# Nanobody mutations and predicted binding to an acyl-CoA thioester hydrolase

The target was an acyl-CoA thioester hydrolase from Moraxellaceae.

Target sequence: MRLMWTVQPAYIHQVIVNSTHQDEFGHTNNVAYLQWLEQAAWGHSNALGLDIAAYYRLGCGCVVRKHELNYRLPTYAGDELQIGTWISANDGKLSTTRDYQIIRVADGKTVLTGQTQFVTVDMKTGKPKRMPDEFISAYQVLSA

Starting nanobody, numbered sequentially rather than by an antibody scheme: EVQLVESGGGLVQAGGSLRLSCVASGITFISDFMAWYRQPPGNERDWVATIVGSKLLYADSVKGRFTVSRDNAKNTLYLQMNSLEPEDTATYYCWDYDRDIWGQGTLVTVSS

Co-folded model of the target and the binder:
């Protein structure tokens, strides 16, 4: 079955929903989705060689400025999901934007779309800091 | 035209407190990414604090003494400065990341 990605993701994280992810209505808890997005973001960064050790070595980190999540369809225990992620904007200075799409494998439907805006800071102090060249070359923008 | 105007500076004795205001005009609401900087006499501008999204970040030299807050209804960013020390003497500036604009500054003098 071909999955309908808006942009072919740079990285795909796979999850099987289990009962610990459910809320009192039997639907996947909203916080679970955010946790999976974070896992996908780190998975992509690690694959690029930008793991937490690299962030410390470069002296730069990222803080979240804004999350935007659109919950399109409920999910349930047993659902297999693919979380696709890619960089949708990078100004080469302070700001990087990451997009997400979650597809349910069984029917190929999009269950969530999301976007996170990051700001580069000094890892030690938290001061706004121009991103290093390594961020610029690794976090390349993908577009449709 | 968007402008930032700092106020609330003045002369204060060591150990005292001041509250600085940064009022934005010409817009409906202030940015969710703003910072305070300061320039001590004869020195370069130093970072003091940042508000970005839900995060508040402080320079080590001011942690526990300074607090950033904002009032969206008044388009105002605040810097509450407690337990002031002579080393805090500087002109204080606010900065708006989205618009890349600075205020004109407000002078804080801390006497020993």
């Amino acid at each position: 079955m071909r999955l309908m990605w808006t942009v072919q993701p740079a990285y795909i994280h796979q999850v099987i929903v289990n009962s610990t992810h459910q809320d009192e209505f039997g639907h996947t808890n909203n916080v679970a989705y955010l946790q999976w997005l974070e896992q996908a973001a780190w998975g992509h960064s690690n694959a690029l060689g930008l793991d937490i050790a690299a962030y410390y070595r470069l002296g730069c980190g990222c803080v979240v400025r804004k999350h935007e999540l659109n919950y399109r369809l409920p999910t349930y225990a047993g659902d297999e999901l693919q979380i696709g992620t890619w960089i949708s904007a990078n100004d080469g200075k302070l700001s990087t934007t990451r997009d997400y799409q979650i597809i349910r494998v069984a029917d190929g439907k999009t269950v969530l779309t999301g976007q996170t805006q990051f700001v580069t800071v000094d890892m030690k102090t938290g001061k706004p800091k121009r991103m290093p060249d390594e961020f610029i070359s690794a976090y390349q923008v993908l577009s449709a | 035209e968007v402008q930032l105007v700092e106020s609330g500076g003045g002369l204060v004795q060591a150990g005292g407190s001041l509250r600085l205001s940064c009022v934005a005009s010409g817009i409906t609401f202030i940015s969710d990414f703003m910072a305070w900087y300061r320039q001590p006499p004869g020195n370069e501008r130093d970072w003091v604090a940042t508000i970005v999204g839900s995060k508040l970040l402080y320079a080590d030299s001011v942690k526990g003494r300074f607090t950033v807050s904002r009032d969206n209804a008044k388009n105002t960013l605040y810097l509450q400065m407690n337990s002031l020390e002579p080393e805090d003497t500087a002109t204080y500036y606010c900065w708006d990341y989205d618009r890349d604009i600075w205020g004109q500054g407000t002078l804080v003098t801390v006497s020993s």

Every structure and outcome here came from computational prediction, not from an assay.

## Round 1: Ser54Pro

Ser54Pro, in the binder's CDR2, reduced predicted binding. Neither design could be placed reliably on the target, so contacts offered no explanation. The starting sequence remained the baseline.

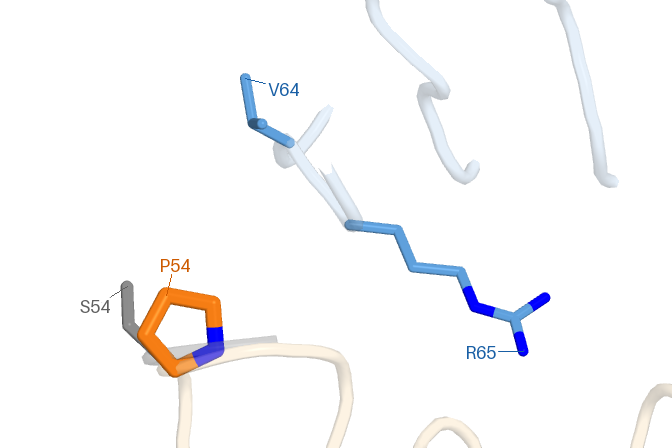
Ser54Pro with target Val64 and Arg65, showing the old side chain in gray, the new one in orange and target residues in blue. These views use one predicted model apiece and draw its polar contacts as dashes; some don't hold up in repeat predictions, and the text doesn't count them.

## Round 2: Val52Ile/Lys55Arg/Leu57Phe

Val52Ile/Lys55Arg/Leu57Phe gave a better predicted binder and became the baseline. A credible pose emerged, with all three CDR2 residues against Val63 on a target strand. Ile52 also met target Arg65 and Val119, while Phe57 reached Gly126 in a target loop. The larger side chains may have covered this mostly nonpolar patch better, though no single mutation could be credited.

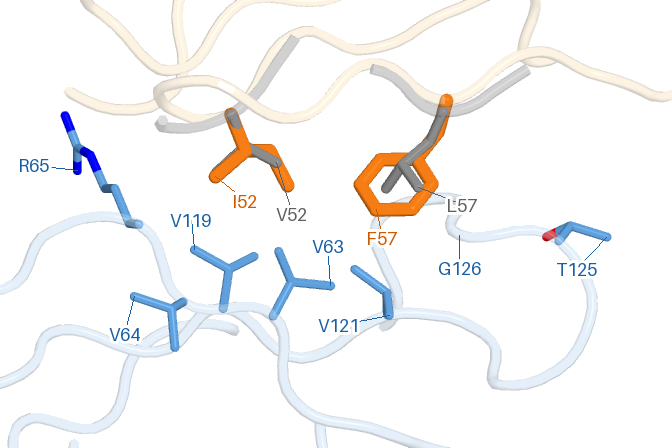
Val52Ile and Leu57Phe with target Val63, Arg65, Val119 and Gly126.

## Round 3: Asp32Thr/Ile52Glu/Tyr97Ile

Predicted binding was far weaker with Asp32Thr/Ile52Glu/Tyr97Ile, and the baseline stood. Asp32 had formed a salt bridge with target Arg65, Ile52 had lain against target Val63, Arg65 and Val119, and Tyr97 had touched target Leu94 and hydrogen-bonded to target Asp91. The variant had no reliable pose. Losing an ion pair and putting a charge beside valines were both plausible costs.

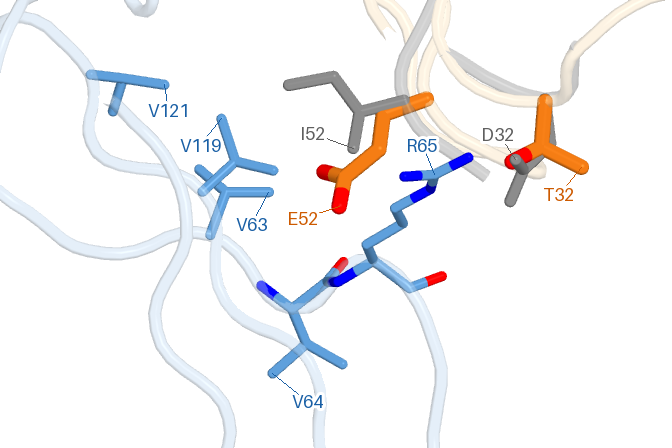
Ile52Glu and Asp32Thr, overlaid on the baseline pose, with target Val63, Arg65 and Val119.

## Round 4: Phe29Ser/Gly53Thr

Phe29Ser/Gly53Thr improved predicted binding, and both mutations were kept. Binder position 29, in CDR1, made no consistent target contact before or after. Gly53 had only grazed target Arg65, whereas Thr53 supplied a side chain that rested against it. That contact suggested an explanation, although the mutations were not tested separately.

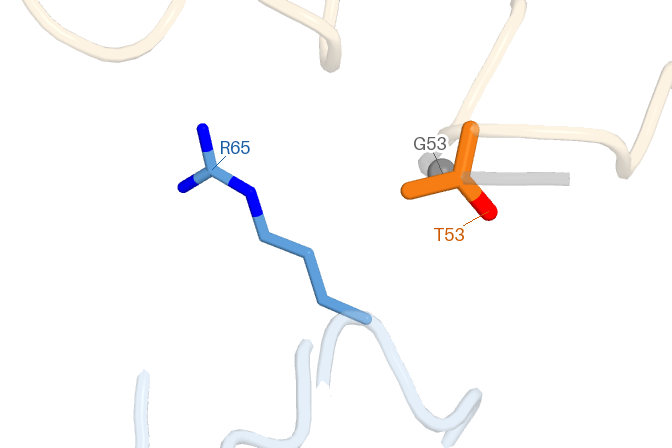
Gly53Thr with target Arg65.

## Round 5: Phe33Tyr

The Phe33Tyr variant was predicted to bind more tightly and became the baseline. Both rings at this CDR1 position lay against target Val119 and Pro128. Elsewhere, binder Tyr97 gained contact with Val119 but lost its hydrogen bond to target Asp91, and binder Thr50 eased away from Pro128. The added hydroxyl had no evident partner, so the contacts did not clearly explain the gain.

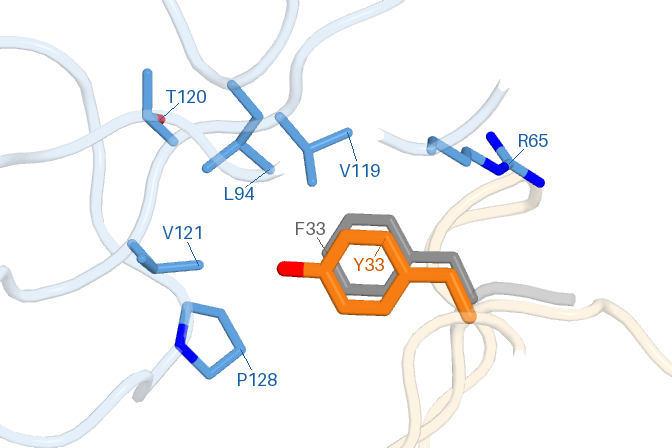
Phe33Tyr with target Val119 and Pro128.

## Round 6: Thr50Val

Thr50Val was expected to hurt binding severely and was discarded. Thr50 had only brushed target Gly126 and Pro128, yet the variant could not be placed with confidence. Valine has nearly the same shape as threonine, with a methyl replacing the hydroxyl. The polar group therefore appeared to matter, for reasons these light contacts did not reveal.

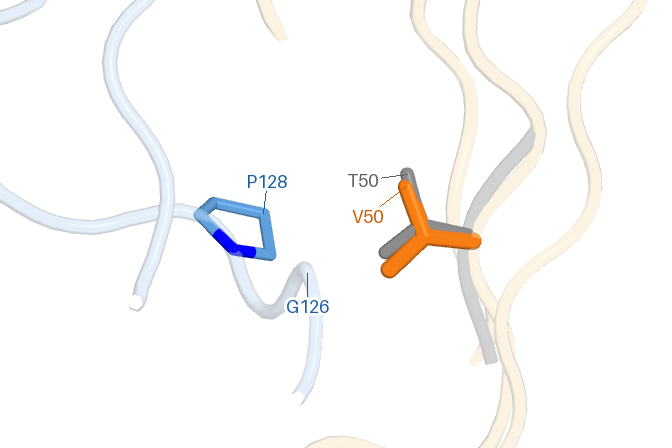
Thr50Val, overlaid on the baseline pose, with target Gly126 and Pro128.

## Round 7: Arg55Asn

Arg55Asn left predicted binding essentially unchanged, so Arg55 stayed. Asparagine preserved the contact with target Val63 and added a hydrogen bond to the backbone of target Val64. The positive charge thus seemed dispensable, and the extra bond brought no clear net benefit.

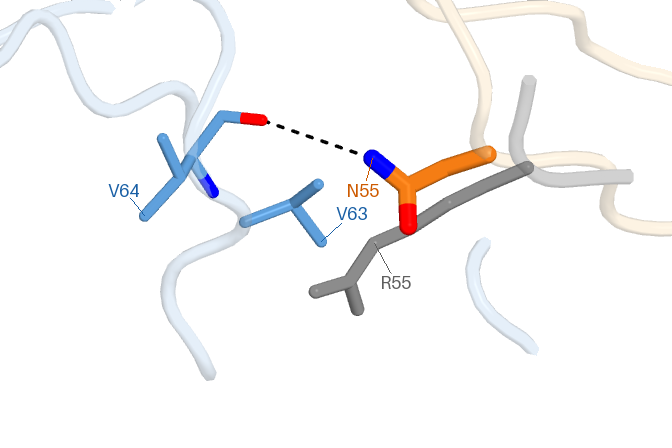
Arg55Asn with target Val63 and Val64.

## Round 8: Asp32Tyr/Tyr33Trp/Phe57Thr

Asp32Tyr/Tyr33Trp/Phe57Thr produced a much poorer predicted binder and was not kept. It removed an acid paired with target Arg65, enlarged the ring against target Val119 and Pro128, and took away the ring over target Gly126. No dependable pose remained, and any of these changes could have contributed.

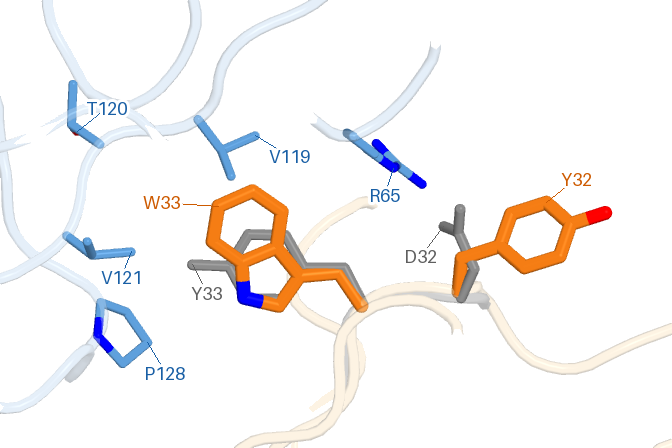
Tyr33Trp and Asp32Tyr, overlaid on the baseline pose, with target Arg65, Val119 and Pro128.

## Round 9: Asp32Trp/Tyr97Phe

With Asp32Trp/Tyr97Phe, predicted binding fell sharply and the baseline held. Asp32 had paired with target Arg65, and Tyr97 had contacted target Arg65, Leu94 and Val119. The variant's placement was uncertain. Bulky, neutral tryptophan cannot form the salt bridge, a likely cost, although losing the Tyr97 hydroxyl may also have mattered.

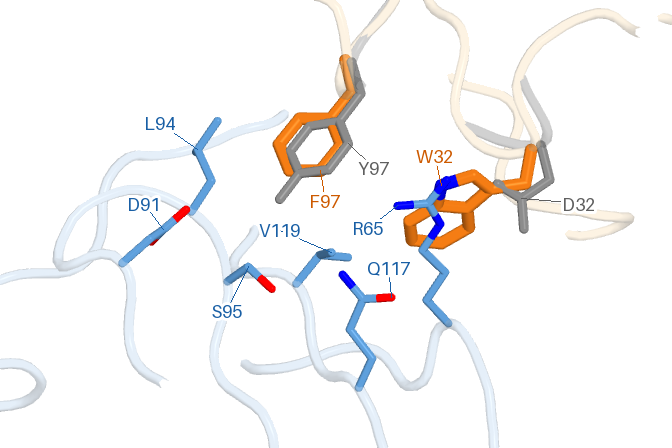
Tyr97Phe and Asp32Trp, overlaid on the baseline pose, with target Arg65, Leu94 and Val119.

## Round 10: Tyr33Phe/Ile52Val/Phe57Leu

Tyr33Phe/Ile52Val/Phe57Leu, which restored three starting residues, greatly reduced predicted binding and was dropped. Tyr33 had rested on target Val119 and Pro128, Ile52 on target Val63 and Val119, and Phe57 on target Gly126. Trimming all three left no convincing pose, perhaps because the smaller side chains filled the interface less completely.

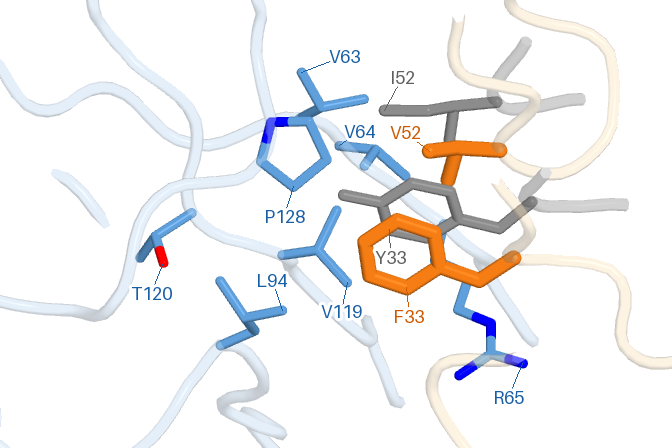
Tyr33Phe and Ile52Val with target Val63, Val119 and Pro128.

## Round 11: Tyr33Leu/Tyr97Phe

The Tyr33Leu/Tyr97Phe variant was predicted to bind far more weakly and was set aside. Leu33 kept target Val119 but traded target Pro128 for Arg65, while Phe97 kept target Arg65 and Leu94 but lost Val119. Binder Ile52 also lost Val119, although binder Thr50 gained Pro128. Thinner packing around Val119 may have contributed to the decline.

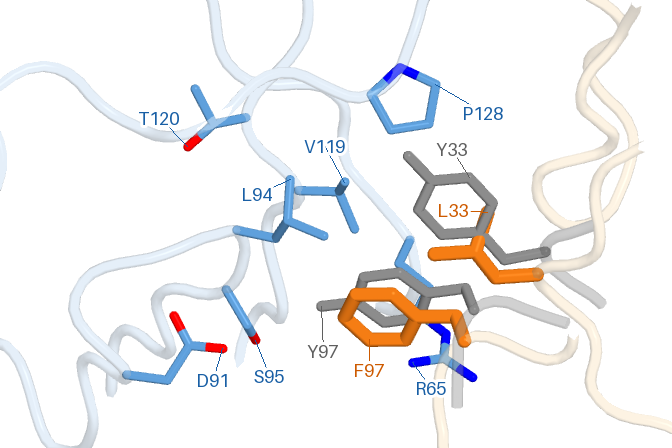
Tyr97Phe and Tyr33Leu with target Arg65, Leu94, Val119 and Pro128.

## Round 12: Tyr33Leu/Ile52Val/Arg55Tyr

Tyr33Leu/Ile52Val/Arg55Tyr made predicted binding much weaker, leaving the baseline in place. Leu33 again exchanged target Pro128 for Arg65, Val52 exchanged target Val119 for Pro128, and Tyr55 stayed on target Val63. As the binder shifted, its Tyr97 reached Pro128, but its Trp47 and Trp95 lost that residue, and Trp47 also left target Gly126. The smaller side chains at 33 and 52 possibly seated the binder less well against the loop.

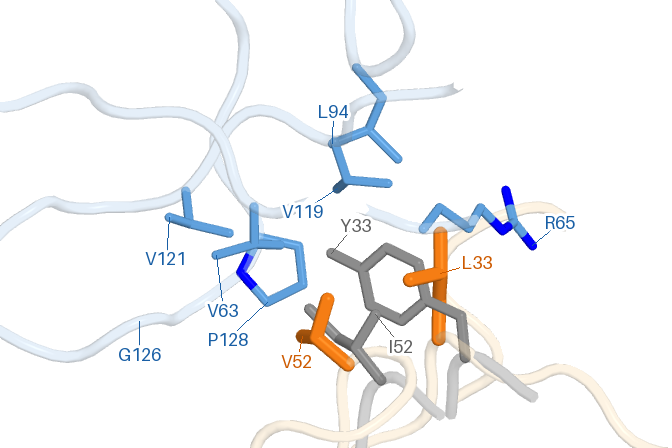
Tyr33Leu and Ile52Val with target Val63, Arg65, Val119 and Pro128.

## Round 13: Phe57Leu/Asp98Ser

Phe57Leu/Asp98Ser was expected to hurt binding greatly and was not adopted. Phe57 had covered target Gly126, and Asp98 in CDR3 had formed another salt bridge with target Arg65. The variant lacked a trustworthy pose. Serine carries no charge and leucine has no flat face to lay against glycine, so either loss could have been responsible.

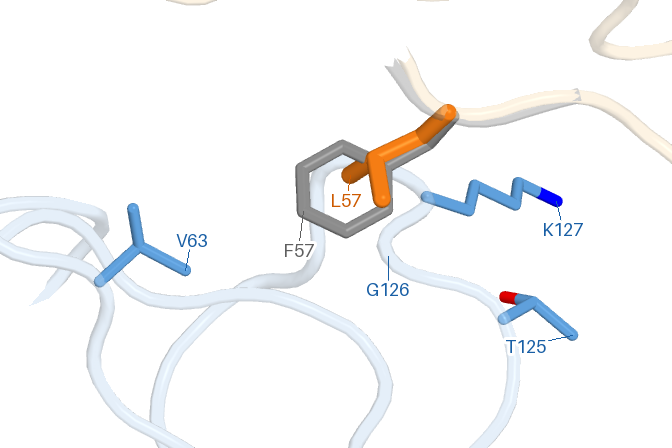
Phe57Leu, overlaid on the baseline pose, with target Val63, Thr125 and Gly126.

## Round 14: Trp95Tyr

Predicted binding was stronger with Trp95Tyr, which entered the baseline. Trp95 in CDR3 had leaned on target Pro128, whereas Tyr95 made no persistent target contact, and the pose moved. Binder Tyr33 gained contact with target Arg65 and a hydrogen bond to the backbone of target Gly126, and binder Thr50 hydrogen-bonded to the backbone of target Thr125. In exchange, binder Trp47 lost Gly126 and Pro128, and binder Ile52 lost target Val119. The benefit was probably indirect, with the smaller ring letting other side chains reach the loop backbone.

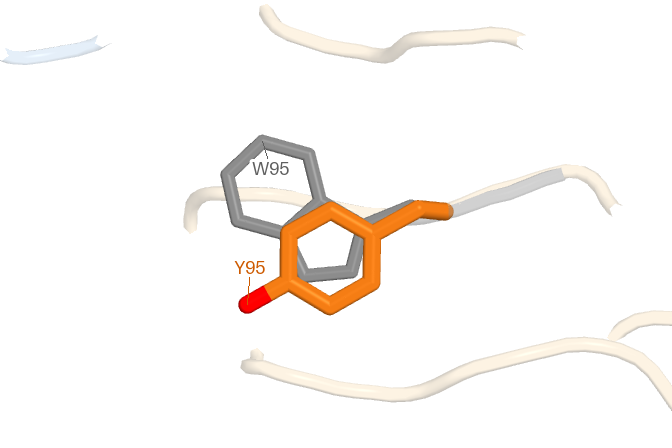
Trp95Tyr, with the previous binder overlaid on the new pose and no target residue near enough to draw.

## Round 15: Tyr33Phe/Phe57Leu

Tyr33Phe/Phe57Leu yielded a far poorer predicted binder and was rejected. Phe33 kept the ring's packing but could not hydrogen-bond to target Gly126, and Leu57 kept Gly126 but lost target Thr125. In the altered pose, binder Trp47 left Thr125, and binder Thr50 lost both its bond to Thr125 and its contact with Gly126. Thr50 instead met target Pro128, binder Ile52 regained target Val119, and binder Thr53 hydrogen-bonded to the backbone of target Arg65. These gains apparently did not offset the looser hold on the loop.

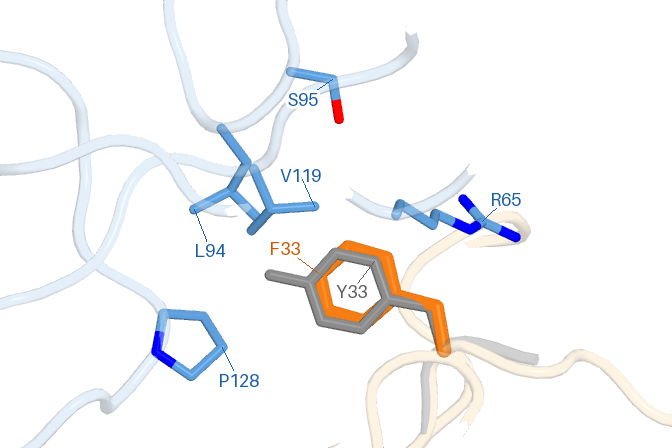
Tyr33Phe, with the previous binder overlaid on the new pose, beside target Arg65, Val119 and Pro128.

## Round 16: Tyr33Trp/Thr50Tyr

Tyr33Trp/Thr50Tyr reduced predicted binding steeply, and the baseline was retained. Tyr33 and Thr50 had hydrogen-bonded to the target backbone at Gly126 and Thr125, respectively. With larger residues at both positions, no secure pose was found, possibly because they crowded the loop and misplaced the hydrogen-bonding groups.

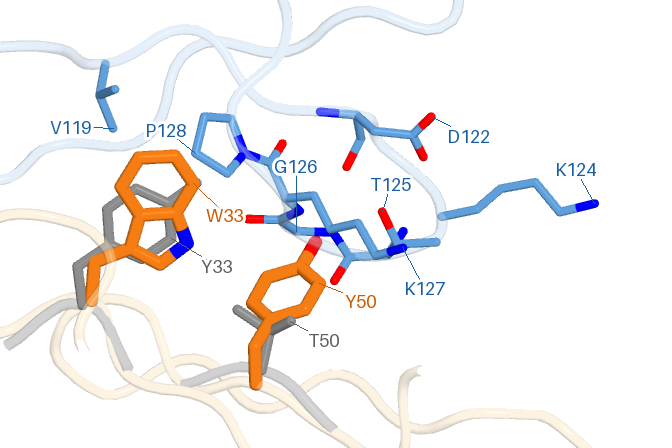
Tyr33Trp and Thr50Tyr, overlaid on the baseline pose, with target Thr125, Gly126 and Pro128.

## Final design: Phe29Ser/Phe33Tyr/Val52Ile/Gly53Thr/Lys55Arg/Leu57Phe/Trp95Tyr

The best design was the baseline from round 14, which also carried the mutations from rounds 2, 4 and 5. It was a far better predicted binder than the start, although confidence in its interface was only moderate.

Final sequence: EVQLVESGGGLVQAGGSLRLSCVASGITSISDYMAWYRQPPGNERDWVATIITSRLFYADSVKGRFTVSRDNAKNTLYLQMNSLEPEDTATYYCYDYDRDIWGQGTLVTVSS

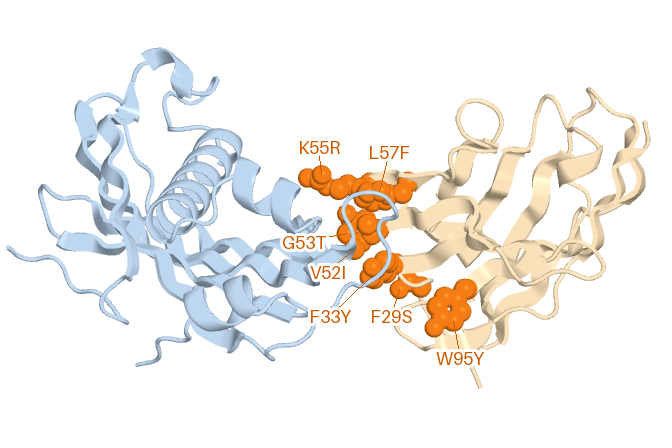
The final complex, with the target in pale blue, the binder in pale orange and side chains that differ from the start as orange spheres.

The predictions favored a binder that surrounded target Arg65, with acidic Asp32 and Asp98 forming salt bridges and Tyr33, Ile52 and Thr53 packed alongside. They also favored nonpolar cover for target Val63, supplied by binder Ile52 and by position 55, where arginine and asparagine served about equally.

At the target loop from Thr125 to Pro128, the preferred binder combined aromatic packing from Tyr33, framework Trp47, Phe57 and Tyr97 with hydrogen bonds from Tyr33 and Thr50 to the target backbone. Single mutations supported tyrosine over phenylalanine at binder position 33, threonine over valine at 50, and tyrosine over tryptophan at 95.

On the less direct evidence of combined mutations, the predictions disfavored removing either acid, placing leucine or tryptophan at 33, enlarging Thr50, shrinking or charging Ile52, and replacing Phe57 or Tyr97.